# Interface mutations in a minibinder against a YbaK-domain protein

The starting design is a 93-residue helical minibinder that rests its second and fourth helices against a surface formed largely of loops. Its target is a YbaK/aminoacyl-tRNA synthetase-associated domain-containing protein from Paenibacillaceae.

Target sequence: MDHLRAKLDAQGADYAIIRHEKPIRSAREGAAFFGIEPGQTAPTLIGVTTEGCFALIVPGDCGPIDWDLLKPVLGAETVQMASPAEAETATGSRVGDISLIQAGLPVVLHRGLFRYEAVYGGTGVSGSTLRIRPEDLERAVKVAGYLE

Starting binder sequence: MSREELVEKMKELAIELVKKRVGRVSEEDVERAFAYAEEYQFSEEDVIEIVKNDDASENQLKQALYALGADGDADEEFFKEAFKELRKILKEQ

Co-folded model of the target and the binder:
Amino acid sequence: MDHLRAKLDAQGADYAIIRHEKPIRSAREGAAFFGIEPGQTAPTLIGVTTEGCFALIVPGDCGPIDWDLLKPVLGAETVQMASPAEAETATGSRVGDISLIQAGLPVVLHRGLFRYEAVYGGTGVSGSTLRIRPEDLERAVKVAGYLE
Amino acid sequence: MSREELVEKMKELAIELVKKRVGRVSEEDVERAFAYAEEYQFSEEDVIEIVKNDDASENQLKQALYALGADGDADEEFFKEAFKELRKILKEQ
Repeated sequence: MDHLRAKLDAQGADYAIIRHEKPIRSAREGAAFFGIEPGQTAPTLIGVTTEGCFALIVPGDCGPIDWDLLKPVLGAETVQMASPAEAETATGSRVGDISLIQAGLPVVLHRGLFRYEAVYGGTGVSGSTLRIRPEDLERAVKVAGYLE
Repeated sequence: MSREELVEKMKELAIELVKKRVGRVSEEDVERAFAYAEEYQFSEEDVIEIVKNDDASENQLKQALYALGADGDADEEFFKEAFKELRKILKEQ
């Protein structure tokens, strides 16, 4: 958590870390809790290529991902959705808590995130949520590409 | 049968199939799969549409199975068998 704040402060990011006693289990619950659109919830998904893992950040209203669309984005012959266990191993975080701010993984951003002035996602720690401007999120991660 | 009842039957079957494949499925494994699928905002309609699709990709099958609570490192053989059984539930409609 301290590293997350230090990084975002150094960038002058427009963000907040919001503590909540009860884990938020869905985009619907998160949207209701924060008074936001479901698309402003921003889960971090993990994918696997022969070169390693990557993160894909999507709006919470995007539906099923066509993972084949990530092949040209990443220059990869194969792209597989990570299992829950693989995602936890790759990030060191529990599913549902995976941080928007990935330090060690390349990140693909879904363009739908930029519809909003703020998106809400994980911090790596249960019981907290990162609210951040999409443009500040983009600056904070190693962007490997974008998904439409 | 309502869509909710249909998906509940699919969840029960999918978890049973994983249990048969890997021998044991903890409540934690199931909850983790559900939590993962909630990240995708995966609707009951999305699950049904993927199960119906004979040409669904391995990644689509994975998404549907995780939404059904079927967490496990499964191979292509498991995906084929699991969806064959899930489609039987749809044909009973």

On binder helix 2, R32, Y36 and Y40 together cover target L45, V95 and the stretch from M81 to A85. Helix 4 meets target Q80 and M81, while the loop after helix 2 lies near target G60 and P64. All structures, and all gains, losses and ties in binding, are computed rather than measured. Each variant is made from the template, meaning the best design so far.

## 1. Y36->M, K62->M, Q63->L

Binder Y36 lies against target M81 to P84 and V95 and hydrogen-bonds to the A82 backbone. Binder K62 bonds to target Q80 and the M81 backbone, while binder Q63 bonds to the target's I65 backbone and touches M81. Benchmarked against the template, this variant ranks far lower for predicted binding.

No reliable bound arrangement emerges. Losing the hydrogen-bonding groups of all three side chains is a plausible cause.

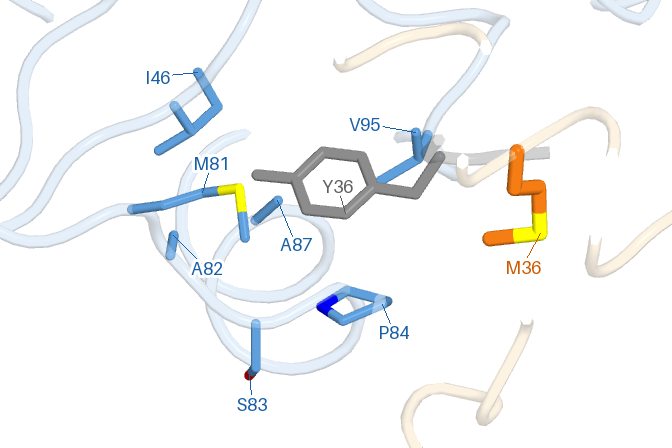
Y36->M, with the old side chain in gray, the new one in orange, and target residues including M81, A82, P84 and V95 in blue. Throughout, dashed lines are the polar contacts of just the one model drawn; the text goes by what most predictions agree on, which may be fewer bonds.

## 2. A33->L, E38->M, F42->Y

Binder A33 grazes target P84, while binder E38 and F42 rest on target S26 and P64, respectively. With these mutations, the complex is predicted to form far less readily.

Binder L33 and Y42 contact target P84 and P64, but M38 only brushes target S26. Despite new contacts with target R25, binder R32 leaves target P84 and A85 and nears the like charge of target R94. That disturbance may matter, although no single mutation can be blamed.

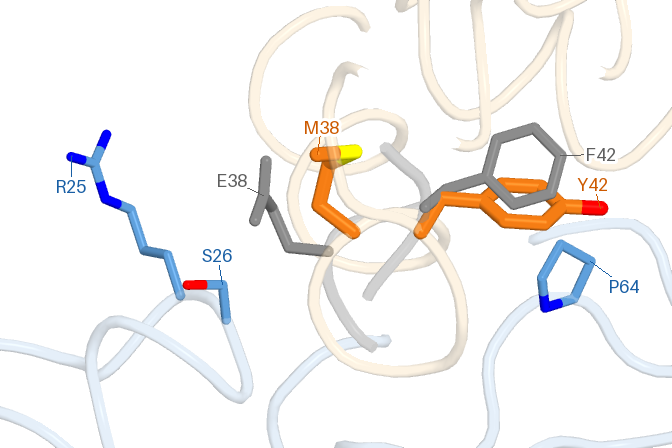
E38->M and F42->Y with target R25, S26 and P64.

## 3. A33->L

Here the small A33 at the edge of target P84 is mutated alone. The variant is predicted to leave the binder far less able to bind the target.

The binder shifts, and L33 finds no lasting contact. Other contacts appear, but binder R32 loses target P84, A85 and its salt bridge to E88. Leucine is probably too bulky for the original seating of helix 2.

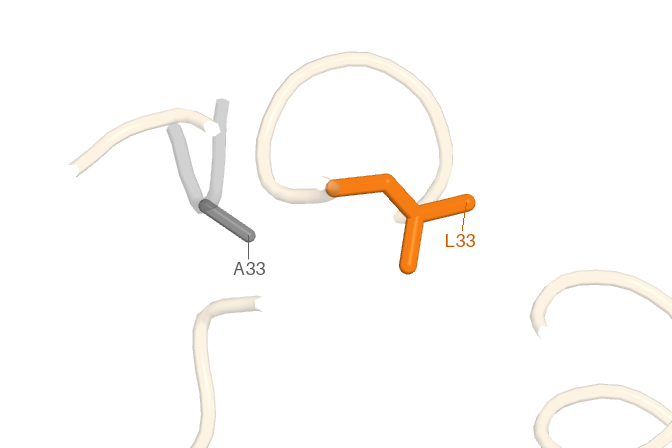
A33->L, with the old binder overlaid on the new pose and no target residue near enough to be drawn.

## 4. A35->I

Binder A35, on helix 2, only just reaches target V95. Compared with the template, the A35->I variant ranks far higher for predicted binding and becomes the new template.

I35 packs against target R25 and V95, suggesting that the branched side chain fills space alanine leaves empty. Binder E31 gains a salt bridge to target R25, and binder Q41 gains hydrogen bonds to the target backbone at P59 and C62. These gains apparently outweigh the lost bond between binder Q63 and target I65.

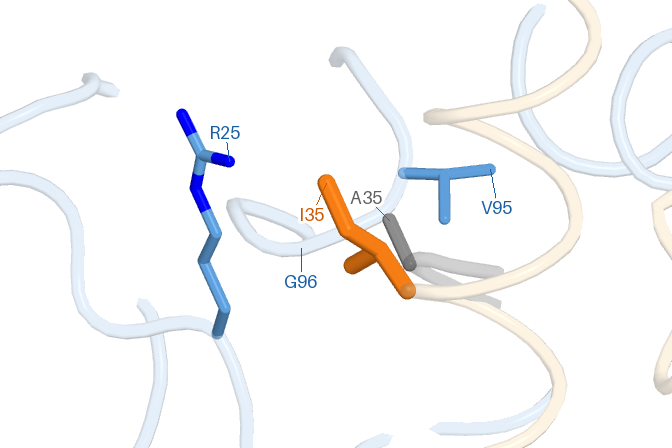
A35->I with target R25, V95 and G96.

## 5. R32->V, Y40->R, D46->S

Binder R32 covers target P84, A85 and V95 and pairs with E88. Binder Y40 sits on target L45 and M81, and binder D46 grazes target P64. If the binder undergoes these mutations, its complex is expected to form far less readily.

V32 keeps target P84 and V95 but lacks the salt bridge, and S46 makes no stable contact. R40 brings a charge against the nonpolar target L45 and M81, a likely cost that cannot be separated from the others.

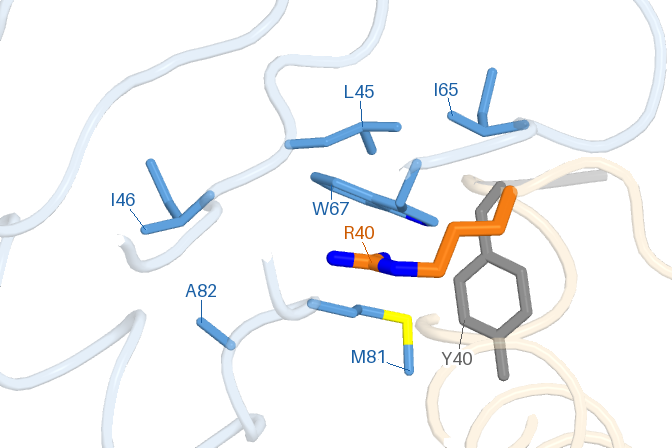
Y40->R with target residues including L45, I65, W67 and M81.

## 6. Y40->A

This mutation removes the ring that lies on target L45 and M81. The variant is predicted to leave the binder about as able to bind, and the template keeps Y40.

A40 still touches target L45. Binder Y36 now reaches target L45 and bonds to the I46 backbone, perhaps compensating, while binder E39 loses its bond to target G96. The ring at position 40 appears dispensable.

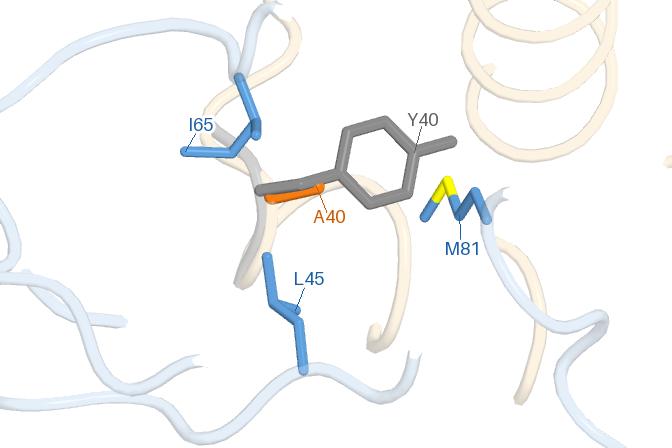
Y40->A with target L45, I65 and M81.

## 7. N59->M, Q63->I, Y66->F

Binder N59 contacts target W67 and Q80 and bonds to the backbone of V79 and M81. Binder Q63 and Y66 both touch target M81, with the tyrosine extending over S83 and P84. Against the template, this variant ranks far lower for computed binding.

M59 merely skims target Q80, I63 stays on target M81, and F66 retains only target S83. Binder K62 also loses its bond to target Q80. Helix 4 seems to need polar groups to engage this exposed backbone.

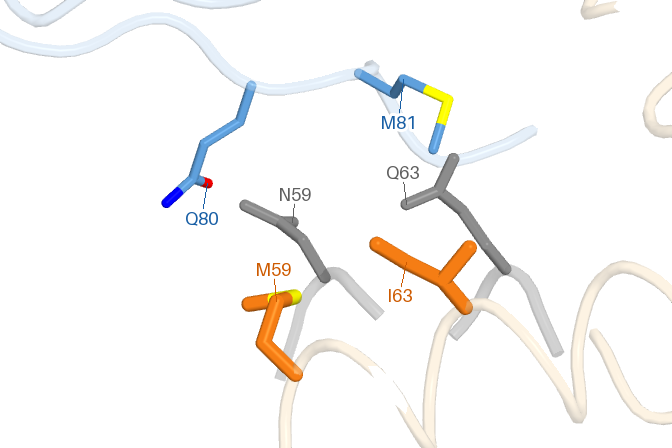
N59->M and Q63->I with target Q80 and M81, the old binder overlaid on the new pose.

## 8. R32->A, Y36->W, Y40->A

Binder R32 pairs with target E88 and covers P84, A85 and V95. Binder Y36 spans target M81 to P84 and V95, and binder Y40 meets target L45 and M81. With these mutations, the complex is predicted to form more readily, and all three join I35 in the template.

W36 keeps the hydrogen bond to the target's A82 backbone and newly reaches target L45, I46, A87 and I98, while both alanines make limited contact. The larger indole probably fills this hydrophobic pocket better, perhaps given room by its smaller neighbors, although its contribution is not isolated.

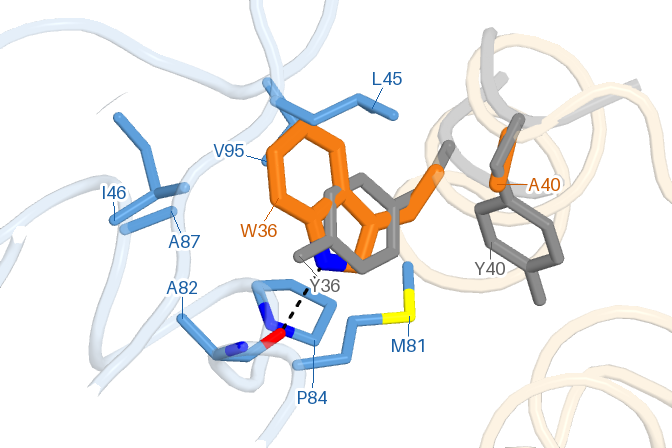
Y36->W and Y40->A with target residues including L45, I46, M81, A87 and V95.

## 9. Q41->Y

Binder Q41, just after helix 2, nestles against a target loop and bonds to its backbone at P59, C62 and G63. The Q41->Y variant is predicted to leave the binder less able to bind.

Y41 touches only target G63, and the hydrogen bonds disappear. Glutamine's flexible amide, with separate donor and acceptor groups, likely suits this loop better than a rigid ring.

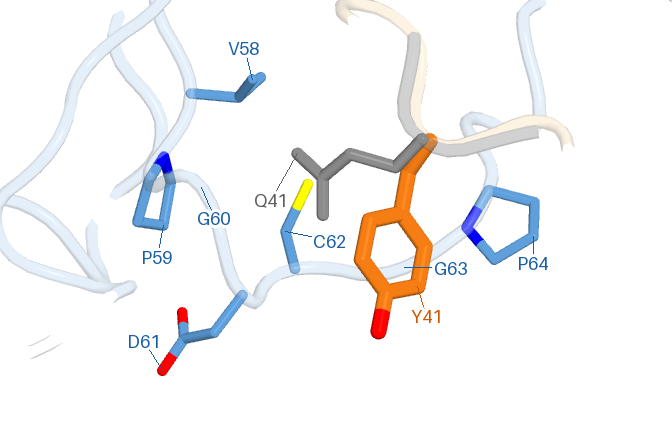
Q41->Y with target residues V58 through P64.

## 10. E58->I, K62->E, Y66->R

On helix 4, E58 brushes target Q80, K62 bonds to target Q80 and the M81 backbone, and Y66 covers target M81, S83 and P84. Benchmarked against the template, this variant ranks far lower for predicted binding.

I58 and E62 make no persistent contact, and R66 only skims the target. Binder N59 and Q63 lose their bonds to target M81 and W67, respectively, suggesting that the mutations together loosen the helix's hold.

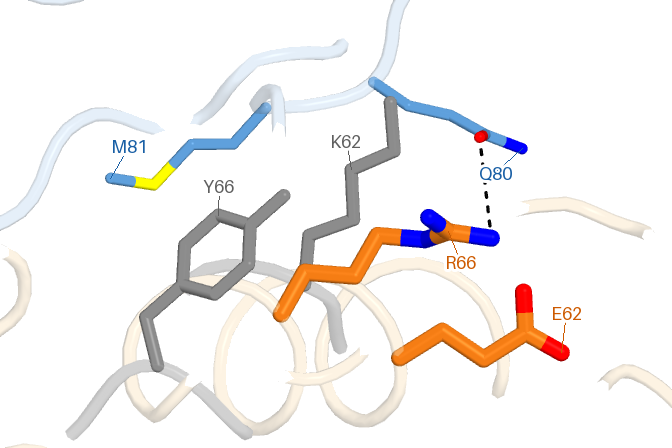
Y66->R and K62->E with target Q80 and M81, the old binder overlaid on the new pose.

## 11. Y66->Q

This variant changes only the ring lying across target M81, S83 and P84. If the binder undergoes Y66->Q, its complex is expected to form less readily.

Q66 makes glancing contact with that stretch, and binder K62 and Q63 lose their bonds to target Q80 and W67. Tyrosine probably provides a broad packing surface and steadies its polar neighbors.

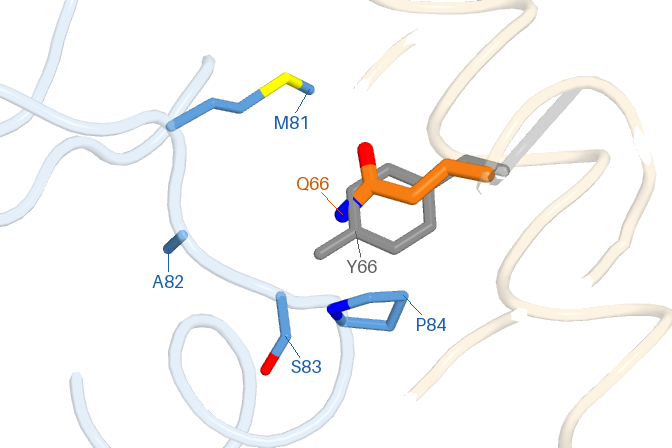
Y66->Q with target M81, A82, S83 and P84.

## 12. E38->Y, N59->I, K62->T

Binder E38 rests on target S26, while binder N59 and K62 hydrogen-bond along target V79 to M81. The variant is predicted to leave the binder less able to bind.

Y38 keeps the contact with target S26. I59 still meets target W67 and Q80, but its side chain cannot hydrogen-bond, and the short T62 loses touch with the target. The missing bonds are the likeliest cause, consistent with variant 7.

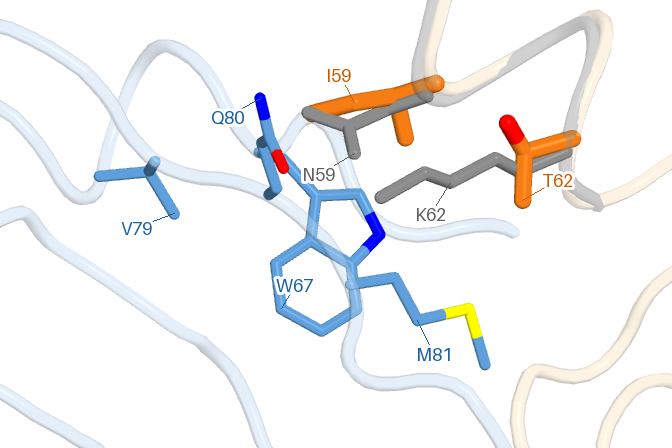
N59->I and K62->T with target W67, V79, Q80 and M81.

## 13. W36->P, A40->W, Q41->S

Binder W36 fills the hydrophobic pocket, binder A40 touches target L45, and binder Q41 bonds to the target loop around C62. Relative to the template, this variant ranks far lower for modelled binding.

The binder cannot be placed with confidence, so any explanation rests on chemistry. Proline removes the indole and may distort helix 2, W40 may crowd the interface, and S41 may be too short to reach the loop.

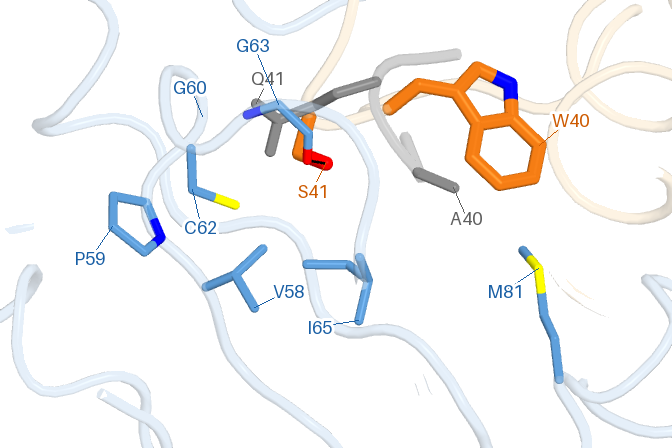
Q41->S and A40->W with target residues including P59, C62, G63, I65 and M81.

## 14. E28->K, A32->L, E39->P

Binder E28 grazes target R94, and binder A32 lightly touches target P84 and V95. Binder E39 lies on target P43 and bonds to the G96 backbone. With these mutations, the complex is predicted to form far less readily.

K28 has no stable partner, L32 packs against target P84 and V95, and P39 meets target P43 and L45 without the hydrogen bond. Binder Q41 also loses its bonds to target P59 and C62. Proline may deform the end of helix 2, though the other mutations could contribute.

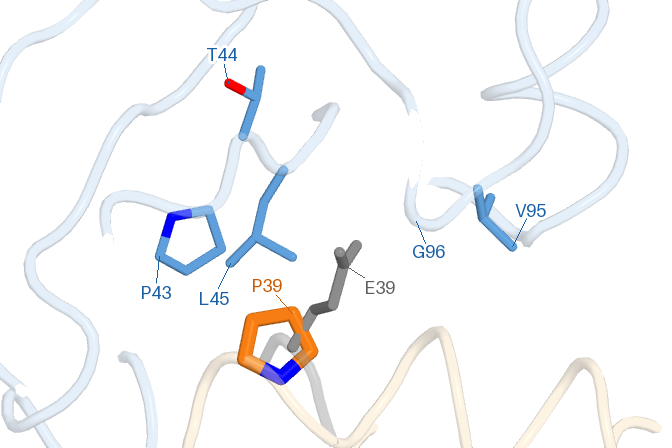
E39->P with target P43, T44, L45, V95 and G96.

## 15. E39->Q

This mutation removes the charge from the side chain that contacts target P43 and G96. The variant is predicted to leave the binder about equally able to bind, and E39 stays in the template.

Q39 preserves both the packing and the backbone hydrogen bond, so the negative charge appears unnecessary.

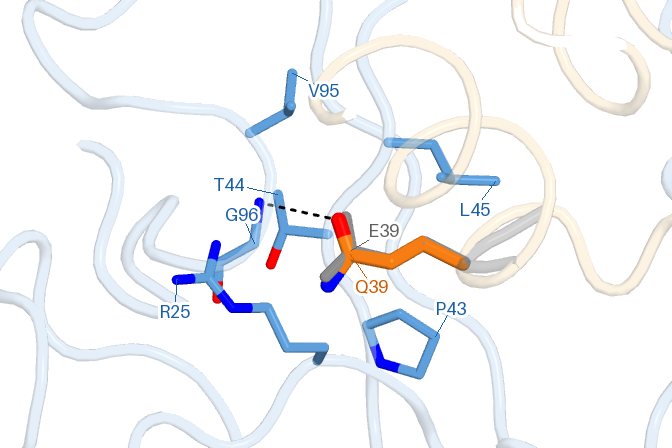
E39->Q with target residues including R25, P43 and G96.

## 16. V18->L, F42->M, D73->P

Binder V18, in helix 1, and D73, in a loop, have no lasting target contact, while binder F42 rests on target P64. Benchmarked against the template, this variant ranks higher for predicted binding, and all three mutations are kept.

L18 and P73 remain out of steady contact, and M42 only brushes target P64. However, the binder's A40 backbone and Q63 now bond to the target's I65 backbone, and binder D46 settles on target P64. A subtle reseating is possible, but the mutated residues' own contacts do not explain the gain.

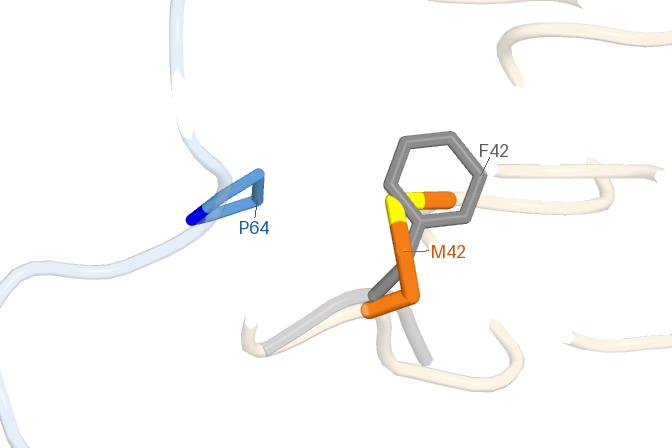
F42->M with target P64.

## The best design and what the target favors

Variant 16 is the best overall and ranks far above the starting design for predicted binding, with a confidently modelled interface. It carries V18->L, R32->A, A35->I, Y36->W, Y40->A, F42->M and D73->P.

Final binder sequence: MSREELVEKMKELAIELLKKRVGRVSEEDVEAAFIWAEEAQMSEEDVIEIVKNDDASENQLKQALYALGADGPADEEFFKEAFKELRKILKEQ

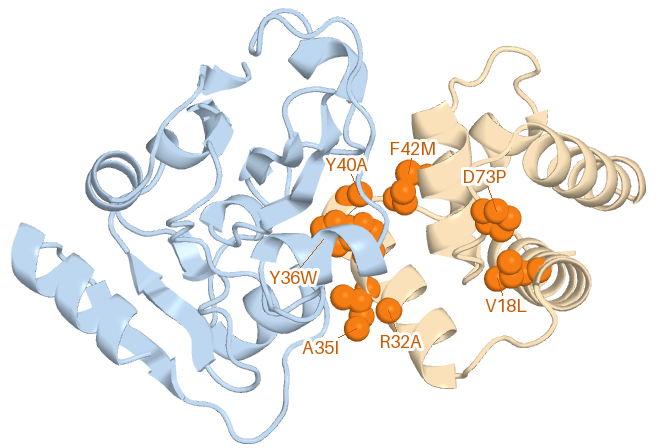
The final complex, with the target in pale blue, the binder in pale orange and side chains that differ from the start as orange spheres.

The predictions favor a hydrophobic center on binder helix 2: isoleucine at 35 against target V95, and tryptophan at 36 in the pocket lined by target L45, I46, M81, A87 and I98, accompanied by alanines at binder positions 32 and 40. Around it, they favor polar side chains that reach exposed target backbone, namely binder Q41, N59, K62 and Q63, although the last three are changed only in combinations. Binder position 39 accepts glutamate or glutamine, and position 66 does best with tyrosine lying over target M81 and P84.

The predictions disfavor leucine at binder position 33, tyrosine at 41 and glutamine at 66. With less certainty, they also argue against proline in helix 2, arginine at 40, and nonpolar replacements for the hydrogen-bonding residues of helix 4.